User: The target is Pathogenicity island protein.

Target sequence: MRKFKLTNEQIEFLKEMYPDNELVQQVLNSGENGVFEIDVDTKIDFMDYIEDESVYWMDKHQEGTSKTHMLESIRDDIYYQTN

Starting binder: GEEELKEELEELSIEELKERLIESFARSVKEPSPHQILYVQYLLSGGPGPGEVSPEEREEARKARIVALSQFRKEGNIEVWLVAKALSRKLARQ

Modelled complex:
Amino acid sequence: MRKFKLTNEQIEFLKEMYPDNELVQQVLNSGENGVFEIDVDTKIDFMDYIEDESVYWMDKHQEGTSKTHMLESIRDDIYYQTN
Amino acid sequence: GEEELKEELEELSIEELKERLIESFARSVKEPSPHQILYVQYLLSGGPGPGEVSPEEREEARKARIVALSQFRKEGNIEVWLVAKALSRKLARQ
Repeated sequence: MRKFKLTNEQIEFLKEMYPDNELVQQVLNSGENGVFEIDVDTKIDFMDYIEDESVYWMDKHQEGTSKTHMLESIRDDIYYQTN
Repeated sequence: GEEELKEELEELSIEELKERLIESFARSVKEPSPHQILYVQYLLSGGPGPGEVSPEEREEARKARIVALSQFRKEGNIEVWLVAKALSRKLARQ
């Protein structure tokens, strides 16, 4: 099991953007008060998914969008809290 | 195909993936961007732990990663993309 924190801004972003995504909801439902706990396989799948999403939102000029930056901040925060 | 390659890459060790990354990057990316170079170097170094990077270095690595991944996809460098992703997953699992 891996334990990490997310900010309220990061949590609300995930809720707004991915209300029907099963993997995102599994992560959001794994904890309370901004503290989450998931197994390693779920961590890897989630980080991979949000990385793919961040690239999707990057504009065609290789510039990050605000969505890209938010998604990457979430991935990065999980990585450095659990590695 | 692409799916078969994904399955093959998941079976490789970190060291095998690093070798595969070097080979595919050198073969496929003729004029790499600064972001692609930095991201590949970051992966080859093994991705530093929590106390090994400054906040500035984290931000630089983050930018390099998202820009490099987008560039690999847009350039059609699918093998490099898949190898980088597989290596990144293995490093995150540690």

Model: Every structure and mutation effect here is inferred from computational predictions, not measured.

User: The first trial is R62L. Binder R62 lies against target E72 and S73 and forms a salt bridge with D76. Should the variant bind worse than the starting design?

Model: Yes, it is predicted to bind far worse, so R62 stays. No reliable pose emerges, but leucine probably lacks the positive charge this acidic patch favors.

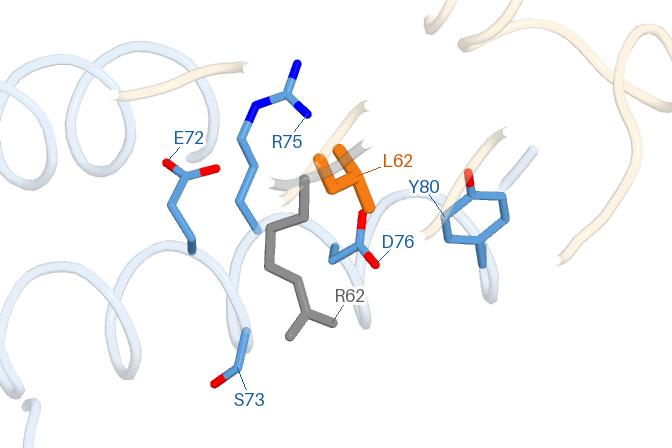
R62L laid onto the earlier pose, with the old side chain gray, the new one orange, and target E72, S73, R75, D76 and Y80 blue. Each close-up shows one of several predicted models, with close polar atoms joined by dashes; some don't hold up in repeat predictions, and the text doesn't count them.

User: In Q71S/K85Y, binder Q71 has no stable contact, while K85 bridges to target D48, E51 and D52. Would this bind less well than the running best?

Model: Yes, less well in the prediction, and both are dropped. Y85 hydrogen-bonds to target D52 and the D48 backbone, and S71 stays unengaged. Losing the salt bridges is the likely cost, though neither mutation is tested alone.

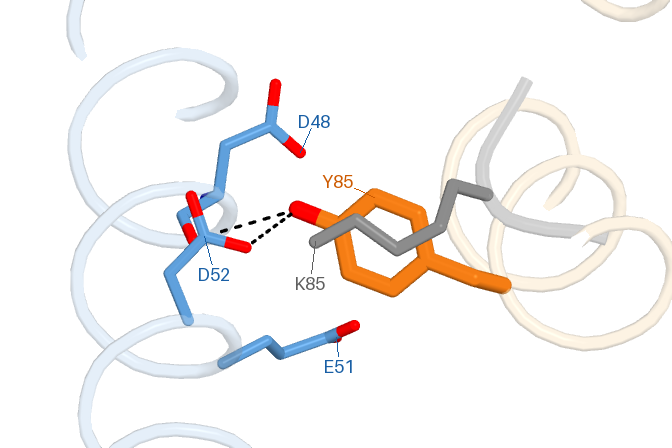
K85Y beside target D48, E51 and D52.

User: Binder K74 only grazes target D59. Does K74T undermine the running best?

Model: No, it is predicted to keep pace, though it is not adopted. Threonine makes no lasting contact, suggesting this position contributes little.

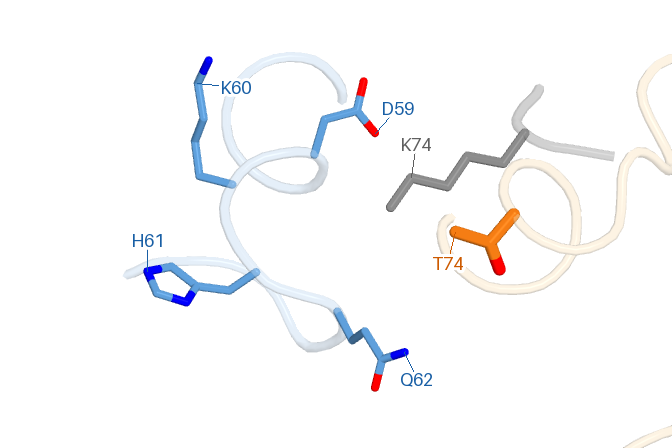
K74T near target D59, K60, H61 and Q62.

User: Q71N/R89H changes the binder's unengaged Q71 and its R89, which rests on target I44 and pairs with D48. Should it bind worse?

Model: No, predicted binding is about the same, and the running best stands. N71 finds no partner. H89 still touches target I44 and D48 and hydrogen-bonds to E51, perhaps offsetting the lost salt bridge.

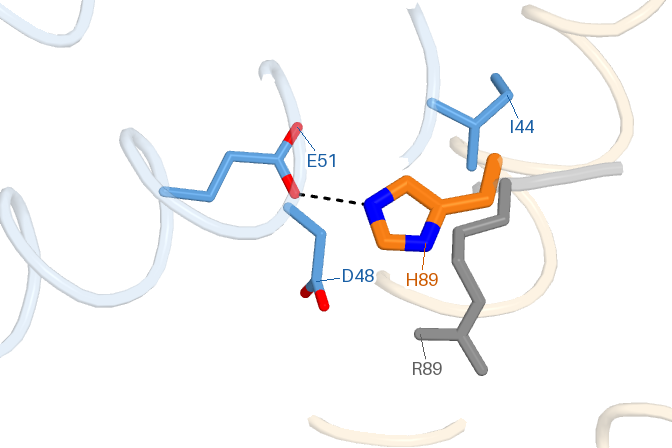
R89H with target I44, D48 and E51.

User: Binder R58 pairs with target D77 and leans on Y80. Would R58V bind less well?

Model: No, about as well by prediction, but R58 stays. Valine still meets target Y80, so the salt bridge seems dispensable in this design.

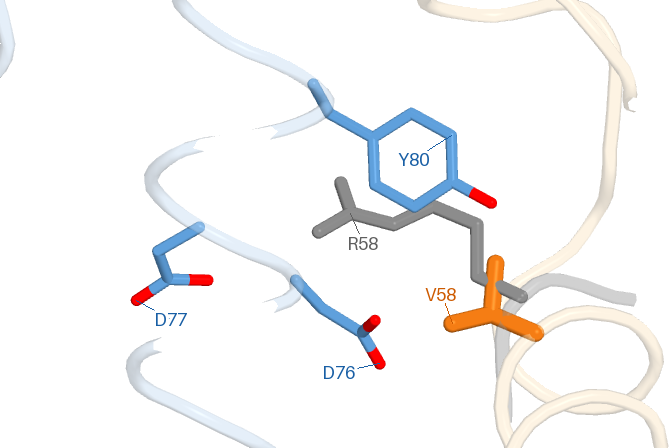
R58V with target D76, D77 and Y80.

User: Binder I66, in helix 4, touches target M58 and E72. Does I66V undermine that fit?

Model: No, it builds on it, with better predicted binding, and joins the running best. V66 keeps both contacts and adds target S54, V55 and T68, while binder V67 reaches target M58. The smaller side chain may let the helix settle closer.

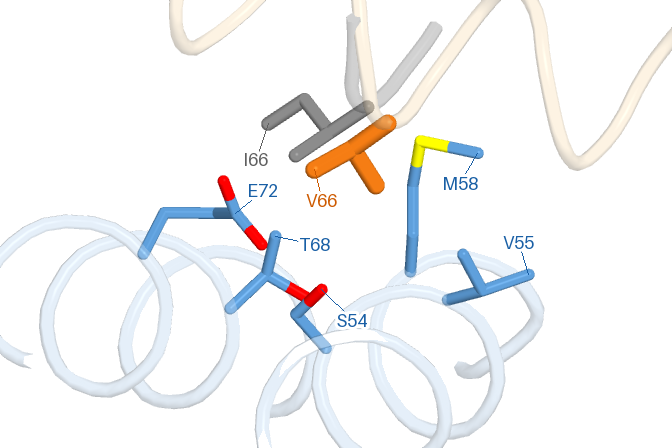
I66V among target S54, V55, M58, T68 and E72.

User: In G47V/S88D, binder loop residue G47 brushes target Y79, and S88 hydrogen-bonds to target R75. Should this bind worse?

Model: Yes, far worse in the prediction, and both are discarded. V47 rests on target Y79 and D88 forms a salt bridge with target R75, so the contacts do not explain the loss, and neither mutation can be singled out.

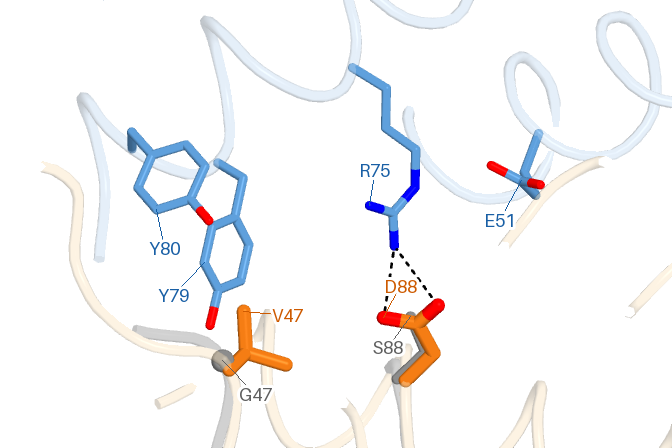
S88D and G47V with target E51, R75, Y79 and Y80.

User: In V53I/R62K, binder loop residue V53 lacks a stable contact, while R62 touches target E72 and S73 and bridges to D76. Would this bind less well?

Model: No, it is expected to bind better, and both carry forward. I53 reaches target Y80, while K62 lies along target E72 and D76 without a salt bridge. Binder R58 now also meets target D76. Extra nonpolar contact with the charge preserved may explain the gain, but the credit cannot be divided.

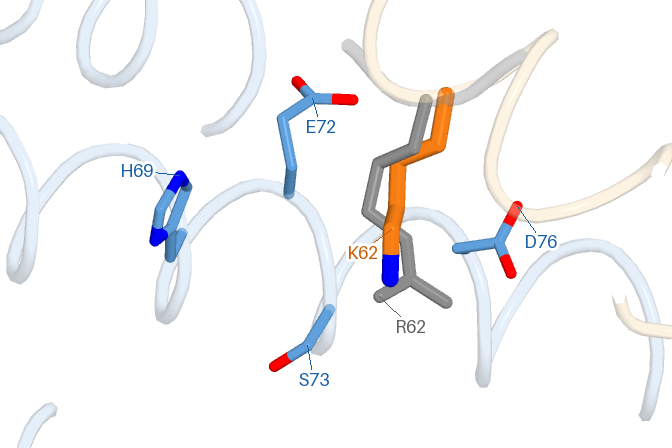
R62K with target H69, E72, S73 and D76.

User: Binder R65 bridges to target E51 and E72 but sits against the like-charged R75. Does R65M undermine the running best?

Model: Yes, predicted binding falls sharply, so R65 stays. The variant cannot be placed with confidence. Pairing with the acids probably outweighs any repulsion from target R75.

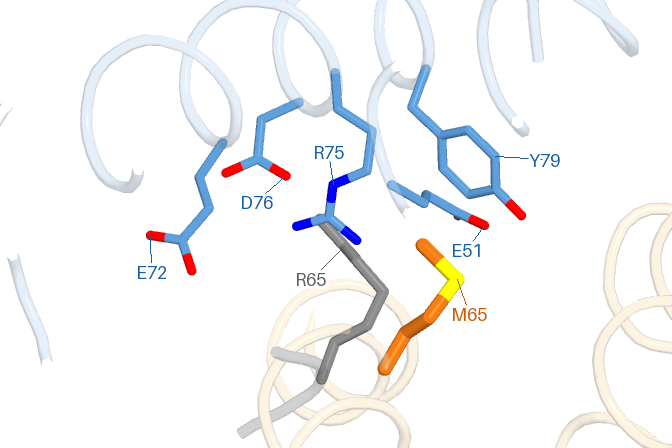
R65M with target E51, E72, R75, D76 and Y79.

User: Binder R58 now bridges to target D76 and D77 and touches Y80. Should R58K bind worse?

Model: Yes, it is predicted to bind far worse and is dropped. Lysine touches target D76 and Y80 but forms neither salt bridge. Since valine was tolerated earlier, arginine's broad charged tip may matter more now that binder position 62 no longer bridges to target D76.

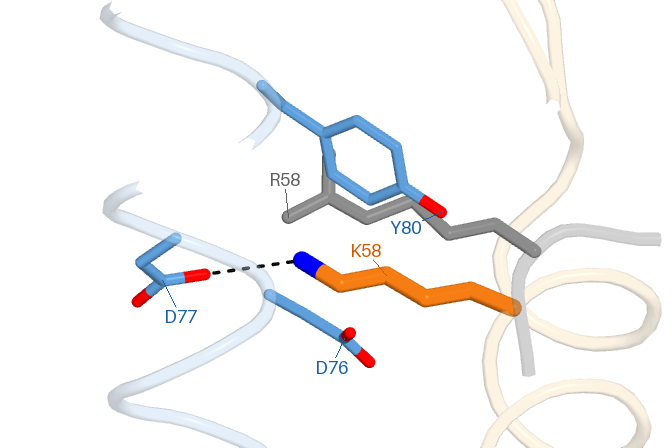
R58K with target D76, D77 and Y80.

User: Would R58G, removing that same side chain from target D76, D77 and Y80, bind less well?

Model: Yes, far less well as modelled, so R58 remains. Glycine holds no contact, and binder Y42 and I53 lose target Y80, suggesting that arginine also supports the contacts around it.

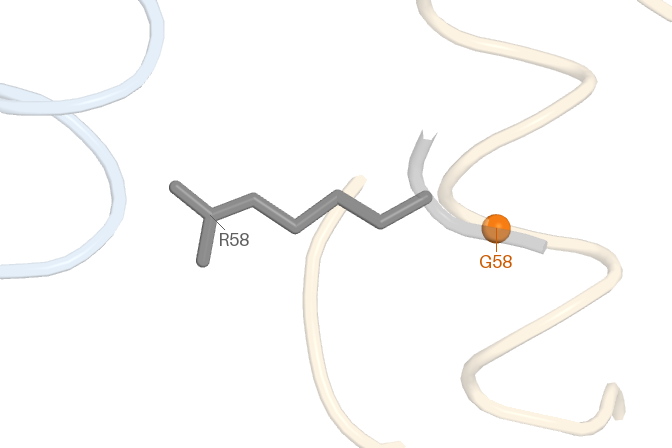
R58G, with the old binder laid onto the new pose.

User: Binder A92, in helix 5, nestles against target M47 and Y79, with backbone hydrogen bonds to K43 and N83. Does A92E undermine this?

Model: Yes, it weakens predicted binding and is not kept. E92 retains those contacts and bridges to target R75, but binder Y42 loses its hydrogen bond to target Y80. A larger, charged group may be costly in this partly nonpolar spot.

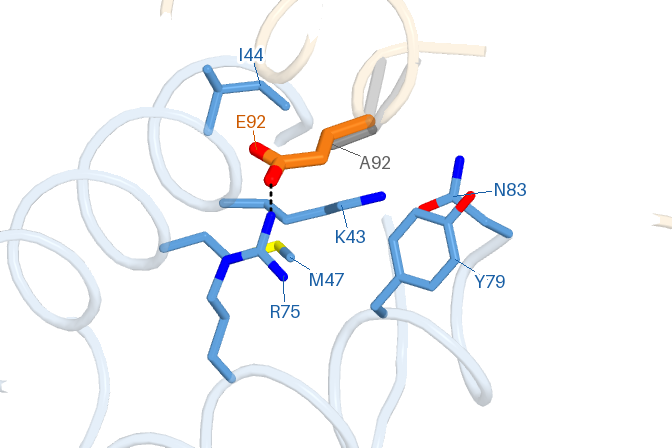
A92E with target K43, I44, M47, R75, Y79 and N83.

User: Binder V66 contacts target S54, V55, M58 and E72. Should V66Y bind worse?

Model: No, it is predicted to bind better and becomes the running best. Y66 lies across target M58, G64, T68 and E72, and binder S70 gains target M58. The ring probably covers this patch more effectively.

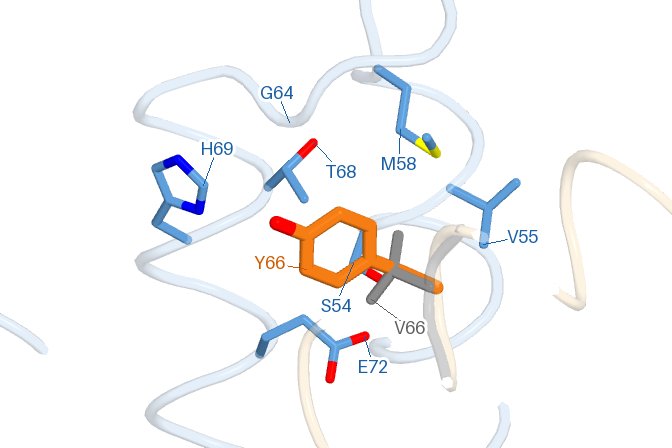
V66Y among target S54, V55, M58, G64, T68 and E72.

User: Would Y66S, taking that ring off target M58, G64, T68 and E72, bind less well?

Model: Yes, far less well by prediction, so Y66 stays. Serine hydrogen-bonds to target S54 and E72, while binder R65 loses its bridge to target E72. Small polar contacts apparently cannot replace nonpolar packing here.

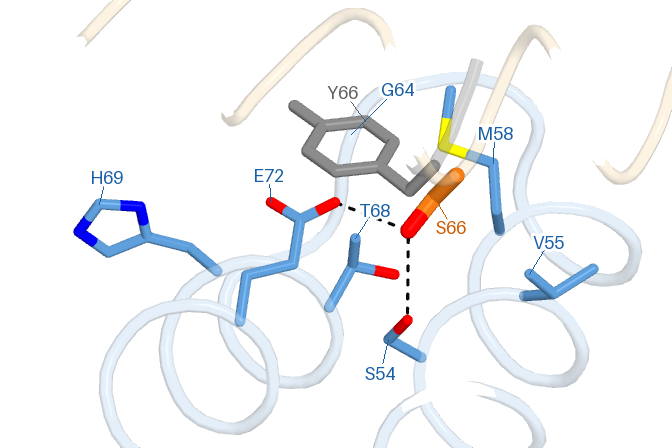
Y66S among target S54, V55, M58, G64, T68 and E72.

User: In K85H/R93L, binder K85 pairs with target D48, E51 and D52, while R93 pairs with target D41 and covers V40 and I44. Does this undermine the running best?

Model: Yes, severely in the prediction, and both are dropped. The binder takes a different pose, with H85 at target E51, D52 and V55, and L93 on target Y49. Lost charge pairing plausibly unseats helix 5, though either mutation could be responsible.

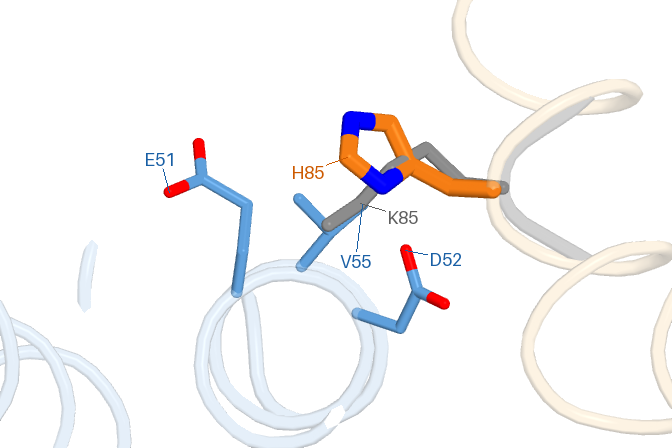
K85H with target E51, D52 and V55, the old binder laid onto the new pose.

User: Binder K62 lies along target E72 and D76. Should K62Y bind worse?

Model: Yes, computed binding is far worse, so K62 stays. Tyrosine hydrogen-bonds to target D76 and reaches Y79 and Y80, but the pose shifts and binder Y42 and I53 lose target Y80. As with leucine, the site seems to miss a flexible, positive side chain.

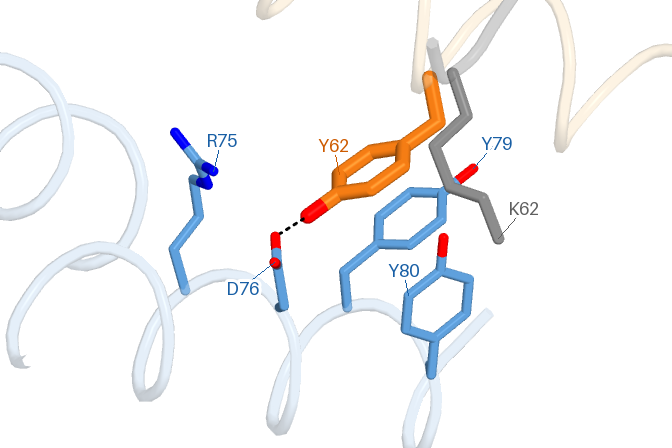
K62Y with target R75, D76, Y79 and Y80, the old binder laid onto the new pose.

User: In R58N/A92Q, binder R58 holds target D76, D77 and Y80, and A92 fits against target M47 and Y79. Would this bind less well?

Model: Yes, it is expected to bind far less well, and neither is kept. N58 has no stable partner, and Q92 gains target I44 but loses M47 and K43. Both may contribute, given the earlier losses at each position.

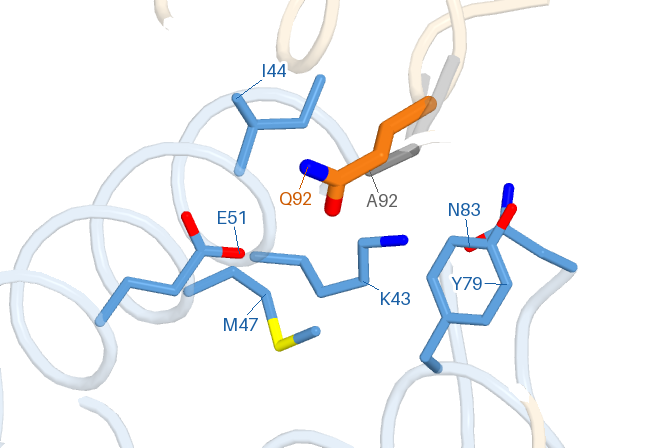
A92Q with target K43, I44, M47, E51, Y79 and N83.

User: Binder loop residue G46 just skims target Y79. Does G46Y undermine the running best?

Model: Yes, predicted binding is weaker, so G46 stays. Tyrosine also only skims target Y79, so the contacts offer no explanation. The loop may need glycine's flexibility.

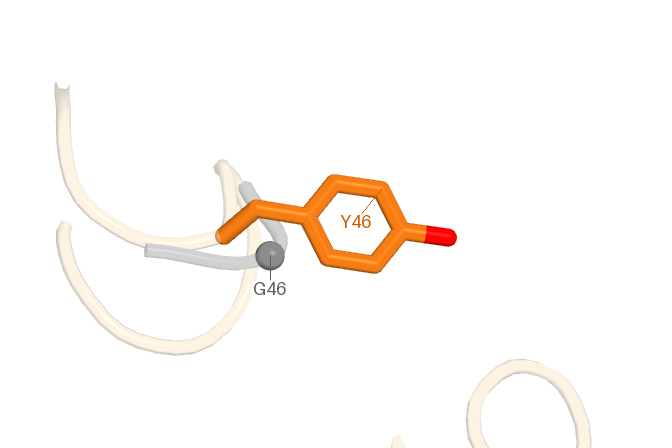
G46Y, with no target residue close enough to draw.

User: Which design is best overall, and what does this target want from a binder?

Model: The best carries V53I/R62K/I66Y. It is predicted to bind far better than the start, with a confidently modelled interface.

Its sequence: GEEELKEELEELSIEELKERLIESFARSVKEPSPHQILYVQYLLSGGPGPGEISPEEREEAKKARYVALSQFRKEGNIEVWLVAKALSRKLARQ

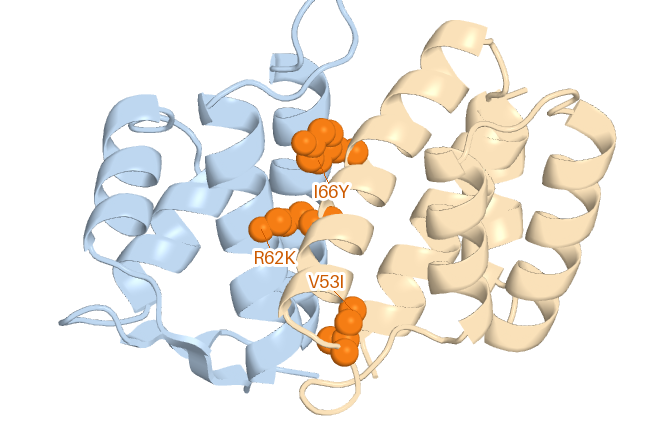
The final complex, with the target pale blue, the binder pale orange and the side chains that differ from the start as orange spheres.

The predictions favor positive side chains along the target's acidic face. On binder helix 4, that means arginine at 58 for target D76 and D77, lysine or arginine at 62, and arginine at 65 for target E51 and E72. On helix 5, binder K85, R89 and R93 meet the target's acids from D41 to D52, although histidine appears tolerated at 89.

They also favor nonpolar packing beside those charges: tyrosine at binder 66 over target M58, a small alanine at 92 against target M47 and Y79, and possibly isoleucine at 53 on target Y80.

They disfavor uncharged replacements at binder 62 or 65, and probably 85, along with serine at 66, glutamate at 92 and tyrosine at 46. Once I53 and K62 are in place, even lysine is a poor predicted substitute for R58.